# A helical minibinder against a phage terminase small subunit

The target is a phage terminase small subunit of the P27 family, from the Terrabacteria group, and the sequence may cover only one domain. Small terminase subunits help phages recognize their DNA for packaging.

Target sequence: MGRKVKALASMNKHLTNDERDQRKDAEKALFDYPSLDLTPPDWLHDRALNEWQRVSPYLKANTPISELDRAMLASYCRAYATVQTCENDIRKNGLVQTNQDTGVRKPNPYVALQSQAMKDLKALANDLGMSLSSRARMELNKQKDETPEDTFEAMLS

Starting binder, 67 residues: DDDDDDERSKMLKKIMAAMAKMMKAIVEEFGGLSPEKMEEFEEAMQEAIENEDMDELFDIFDKYLNQ

Folding the sequences together gives this model.
Amino acid sequence: MGRKVKALASMNKHLTNDERDQRKDAEKALFDYPSLDLTPPDWLHDRALNEWQRVSPYLKANTPISELDRAMLASYCRAYATVQTCENDIRKNGLVQTNQDTGVRKPNPYVALQSQAMKDLKALANDLGMSLSSRARMELNKQKDETPEDTFEAMLS
Amino acid sequence: DDDDDDERSKMLKKIMAAMAKMMKAIVEEFGGLSPEKMEEFEEAMQEAIENEDMDELFDIFDKYLNQ
């Protein structure tokens, strides 16, 4: 079994060249994605909509964010809104409720929800930052890997 | 040229500054920091941006949000 798998990998030299061409086409498609449309997704409401409207123009102006990032940004806005909603309830109702008859302490259920939403928010912010940074690095590396200016200038002379 | 390297550094720092601004809003609203701790947070974030270290940026964000 392992020998045949290794042999198939070796026979993929022809397919490796096809894979390189497909990868180059996919990388060009990433750079051809339209810039982020500031129109919010239809399913964002209230606090999530407010966050989208707050951050999306700033990201569009200052980063290479595109339509490829739309779902991740929308998910970020939802998580932010969930944290806000939980914070409002916790501020109003407290972190822990004590049953005055039994003395039993019960956590506010929004505490656990807020904790999960905060973890999601942190992960989405990090993933978005890494995605944008990676795209910028790929774009700059593509310019390095293409025909040098020296070759272009030689053709013109 | 040095202009191309400067362009890369400027682009990465702009992305990090945008992410830092988003993280700052979260820490301001939910972090419960004293003004002194908030200033410390902002200085640390700026240093991470100057170092072009996105992992450091997230580590600082996580640290100050978990106080």

The site is mostly helical. It includes the target's tyrosines Y58, Y76 and Y80, a loop at T63 and P64, and a stretch from M118 to K144. The binder meets it with helices 1 and 3. All structures and outcomes here are predicted by computation, and none has been measured.

Each variant is made from, and compared with, the reference: the best design so far. Changes are always in the binder.

## The edge beside target Y80

The first change is E29D. In helix 1, E29 hydrogen-bonds to the target's Y80 and Q84 and also rests against Q84. The modelled interface improves, and this variant becomes the reference. D29 keeps only the bond to Y80. A shorter side chain may hold that bond with less loss of flexibility, although the contacts alone do not explain the gain.

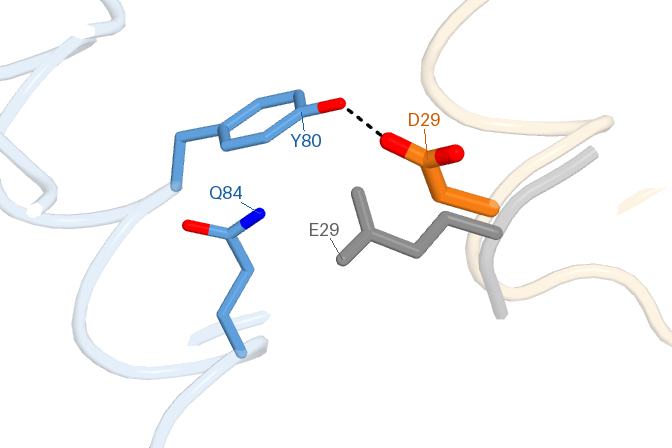
E29D beside target Y80 and Q84, with the old side chain in gray, the new one in orange and target residues in blue. In every panel, a dashed line is a polar contact in that particular model; only those that persist from model to model count as bonds in the text.

## The middle of helix 1

L12Q and M19N come together. L12 grazes the target's S133, while M19 lies against its A125 and G129. The modelled interface deteriorates sharply, and no reliable binding position is predicted. Methionine can cover the shallow surface of these small residues, which a short, polar asparagine probably cannot, but this pair alone does not separate the changes.

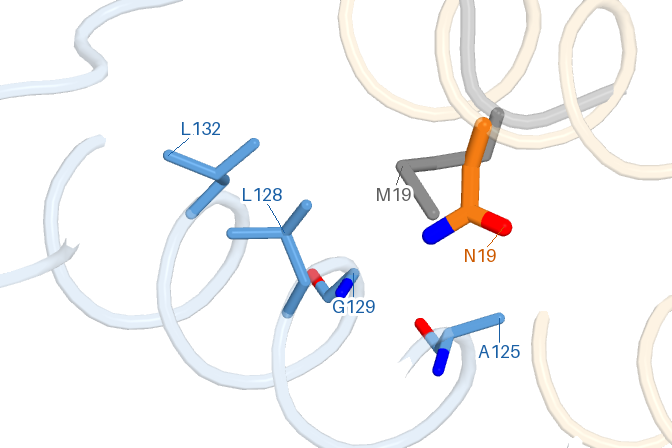
M19N laid onto the reference pose, with target A125, L128, G129 and L132.

Next, L12Q is made alone, replacing the leucine that brushes target S133. Here the modelled interface deteriorates, though less severely. Q12 forms a hydrogen bond to S133, and the binder's M22 gains contact with target V55. The new bond may do little more than replace bonds to water. The milder loss also suggests that M19N added to the damage in the pair.

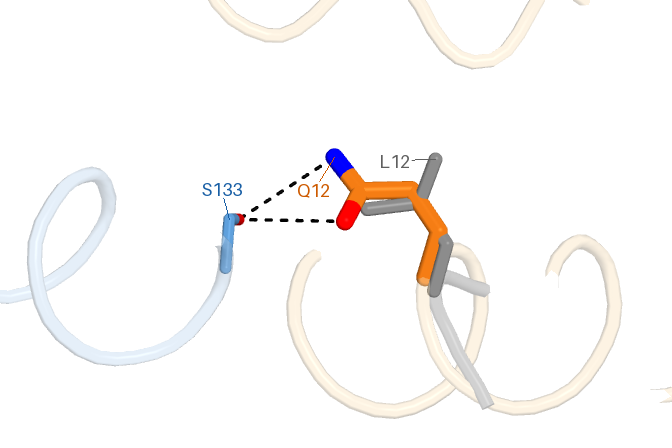
L12Q next to target S133.

Another variant combines K14F in helix 1 with F61L in helix 3. K14 rests on the target's N62, and F61 on its K122. A large deterioration of the modelled interface follows, leaving the binder's placement uncertain. Phenylalanine may suit a polar neighbour poorly, or leucine may cover less of the target lysine's hydrocarbon stem; neither change can be singled out.

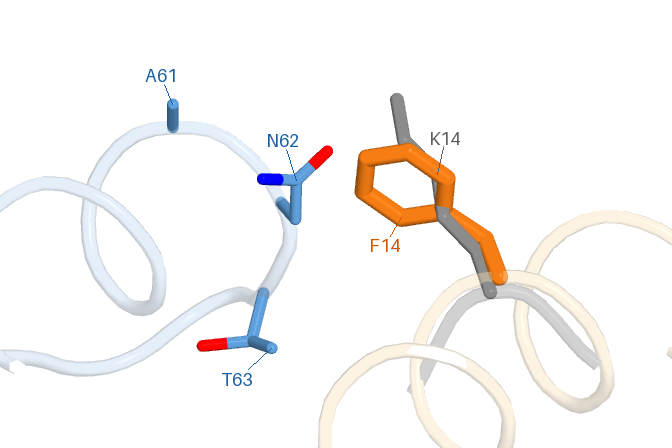
K14F laid onto the reference pose, near target A61, N62 and T63.

## Helix 3 against target M118 and K122

L65F enlarges a leucine that sits against the target's M118 and K122. The modelled interface deteriorates greatly. F65 reaches the same partners, and the binder's F58 adds contact with target G129, so lost contacts do not explain the result. The rigid ring may simply fit this space less well than leucine.

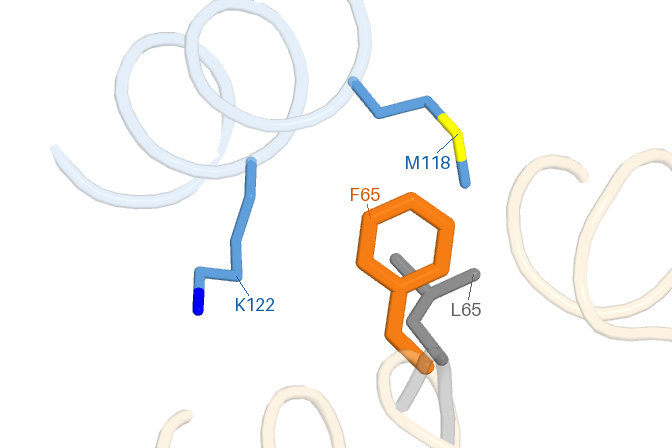
L65F against target M118 and K122.

## The target loop and its neighbours

I15E is paired with D55F. I15 nestles among the target's T63, P64 and L132, while D55, in helix 3, only skims its M130. With both changes the modelled interface deteriorates severely, and no dependable pose emerges. Burying a carboxylate among largely nonpolar groups is a plausible cause, though D55F may share the blame.

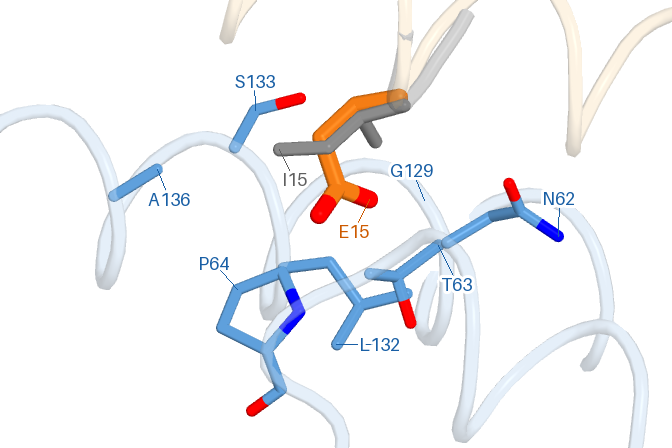
I15E laid onto the reference pose, among target residues including T63, P64 and L132.

I15M replaces the same isoleucine, between target T63, P64 and L132, with an unbranched side chain. The modelled interface deteriorates. M15 keeps T63 and reaches S133 but leaves P64 and L132. Elsewhere, binder M19 loses target A125, while binder F58 meets G129 and binder N66 hydrogen-bonds to K122. These gains do not compensate, which suggests that the pocket needs shape as well as hydrophobicity.

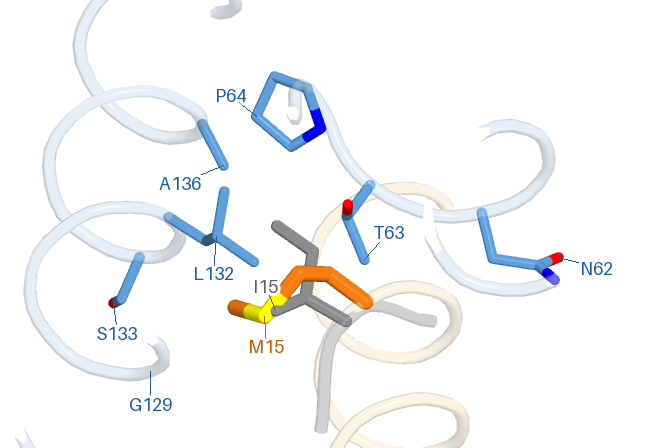
I15M with the surrounding target residues, including T63, P64, L132 and S133.

K14L alters only the lysine lying on target N62. The result is a steep deterioration of the modelled interface. L14 hardly reaches N62. Both hydrophobic replacements tried here appear in much poorer variants, so lysine's reach and water-compatible tip probably suit this polar spot.

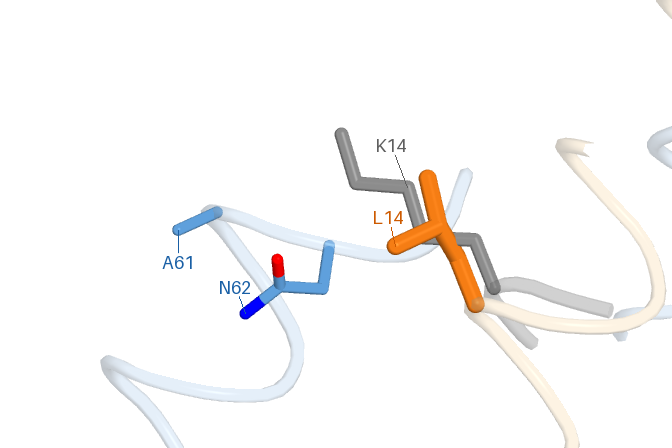
K14L near target A61 and N62.

L12H and M19H place histidines where leucine brushes target S133 and methionine covers target A125 and G129. The modelled interface deteriorates badly, and the binder adopts a different pose. H12 now lies on the target's L95 and V96; H19 meets V111 and hydrogen-bonds to Q114 and S115. Polar rings apparently fit the original surface poorly, though their separate effects are unknown.

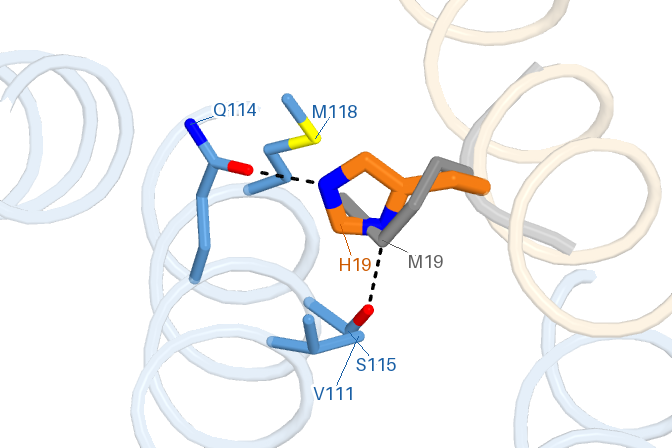
M19H with the old binder laid onto the new pose, beside target V111, Q114, S115 and M118.

I15T and F58N are introduced together. I15 contacts the target's T63, P64 and L132, and F58, in helix 3, spreads over its A125, N126 and M130. This time the modelled interface improves, and both changes join E29D in the reference.

T15 keeps all of isoleucine's partners, probably because it has the same branching near the backbone. N58 retains only N126, a polar neighbour that may suit an amide. The binder's L12 settles onto target S133 and R137, its M19 trades A125 for L128, and its D62 loses a salt bridge to K122. The gain may come from this small resettling, and neither change can take the credit alone.

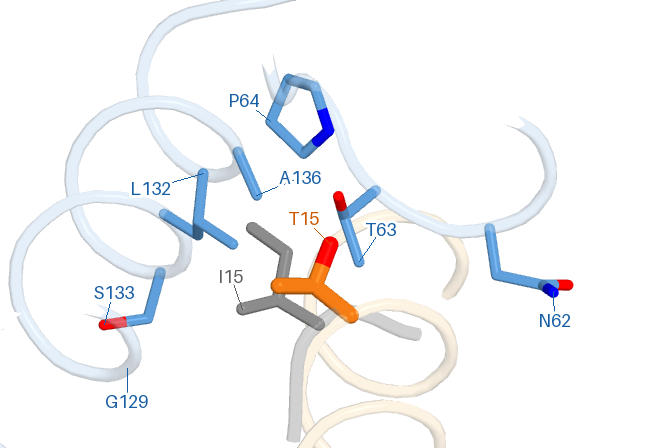
I15T among target residues including T63, P64 and L132.

## The rim of the interface

R8E and A25T alter lightly engaged positions in helix 1. R8 skims the target's L140 and N141, and A25 its R54 and Y80. The modelled interface is essentially unchanged, so the reference stays. E8 rests on L140, while T25 remains as marginal as the alanine. That even a charge reversal passes suggests these edge positions contribute little.

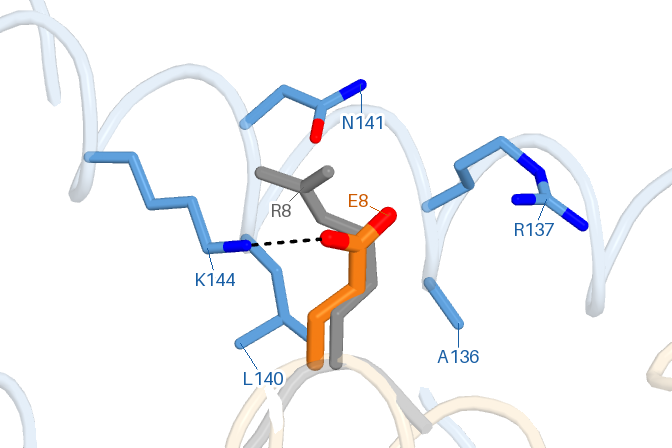
R8E near target A136, R137, L140, N141 and K144.

D62N removes the charge from a helix 3 aspartate that hydrogen-bonds to target N126. The modelled interface holds about level, and the change is not kept. The binder's new asparagine preserves the bond and also leans on target K122. An amide can hydrogen-bond much as a carboxylate does, so charge seems dispensable here.

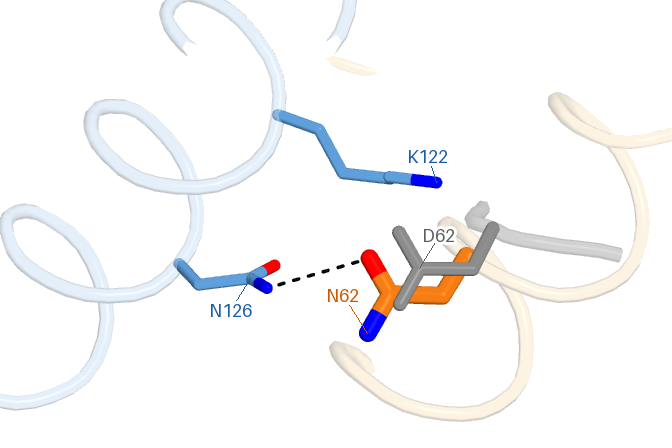
D62N with target K122 and N126.

K21W and N58Y bring in aromatic rings. The binder's K21 lies along the target's Y58, and the binder's N58 touches target N126. Little changes in the modelled interface, and the reference stands. W21 spreads across target R54, V55 and Y58, while the new tyrosine still rests on N126. Binder D62 exchanges its bond to N126 for a salt bridge to K122. Both positions seem to have room for bulk, without evident benefit from the pair.

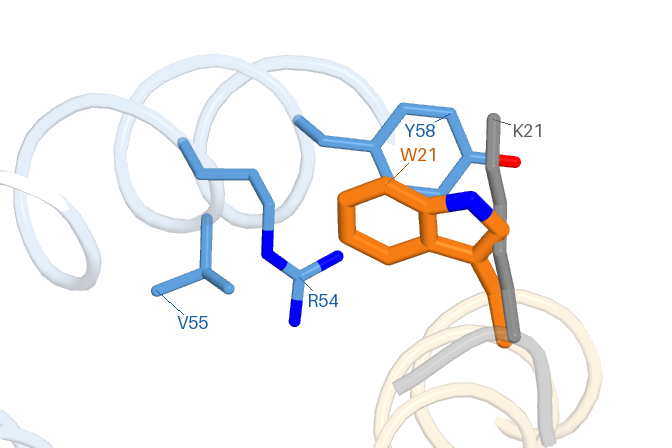
K21W against target R54, V55 and Y58.

## The face of helix 1 and its flanks

A18Y replaces a small residue that sits against the target's Y58. The modelled interface deteriorates drastically, and the binder has no trustworthy placement. Alanine probably lets the helix approach closely, leaving too little space for a tyrosine ring.

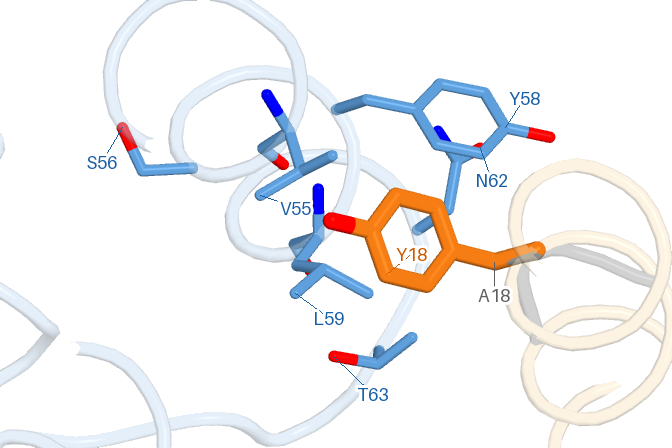
A18Y laid onto the reference pose, among target residues including V55, Y58 and L59.

T15M lengthens the threonine that contacts target T63, P64 and L132. Here the modelled interface undergoes a large deterioration. M15 touches T63, L132 and S133 but misses P64, as it did before. The binder's M11 also loses target A136, and its L12 loses R137. The long side chain may push this part of helix 1 away, consistent with a preference for compact, branched residues.

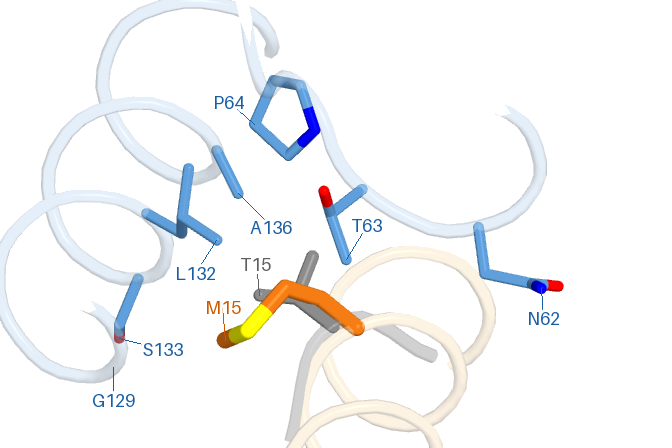
T15M with nearby target residues, including T63, P64, L132 and S133.

A25S is combined with N58D. A25 lightly touches the target's R54 and Y80, and N58 rests on its N126. The modelled interface stays much the same, and neither change is carried forward. S25 hydrogen-bonds to R54 and D58 remains on N126, while binder D55 loses contact with target M130. The new bond may be too exposed to matter, or the small gain and loss may cancel.

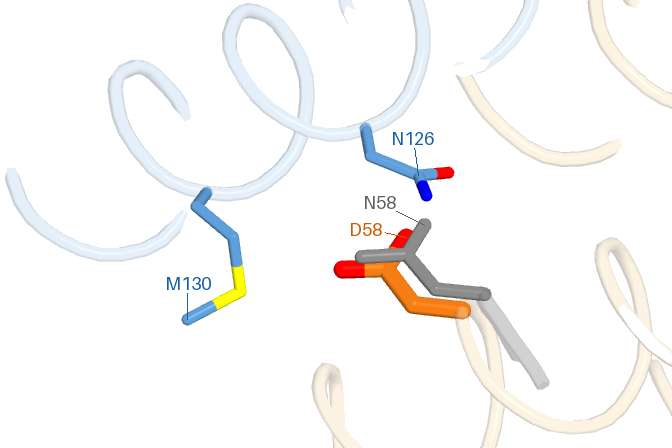
N58D beside target N126 and M130.

## The whole complex

The best design carries E29D, I15T and F58N. Its modelled interface is greatly improved over the starting one and is predicted with confidence.

Final binder: DDDDDDERSKMLKKTMAAMAKMMKAIVEDFGGLSPEKMEEFEEAMQEAIENEDMDELNDIFDKYLNQ

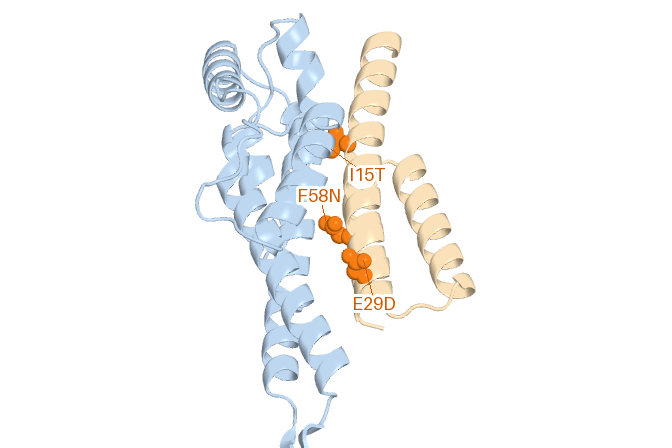
The final complex, with the target in pale blue, the binder in pale orange and side chains that differ from the start as orange spheres.

## What this target wants

The predictions favor a close-fitting, largely nonpolar face on binder helix 1. Position 15 suits a compact, branched side chain, threonine or isoleucine, against target T63, P64 and L132. Alanine suits position 18 beside target Y58, leucine position 12 beside S133, and probably methionine position 19 over L128 and G129. At the polar margins, the predictions favor K14 on target N62 and D29 bonded to target Y80. Binder M22, I26 and F30 cover the patch around target Y76 and Y80, but were never varied.

On binder helix 3, leucine is preferred to phenylalanine at 65, against target M118 and K122. F61 lies alongside, though it was changed only in a pair. Positions 58 and 62 accept polar residues near target N126, and 8, 21 and 25 appear tolerant.

The predictions argue against rings at 18 and 65, methionine at 15, hydrophobic replacements at 14 and glutamine at 12. With less certainty, they also disfavor a charge at 15 and polar residues at 19. On this surface, an extra hydrogen bond or contact appears to count for less than a side chain that fits.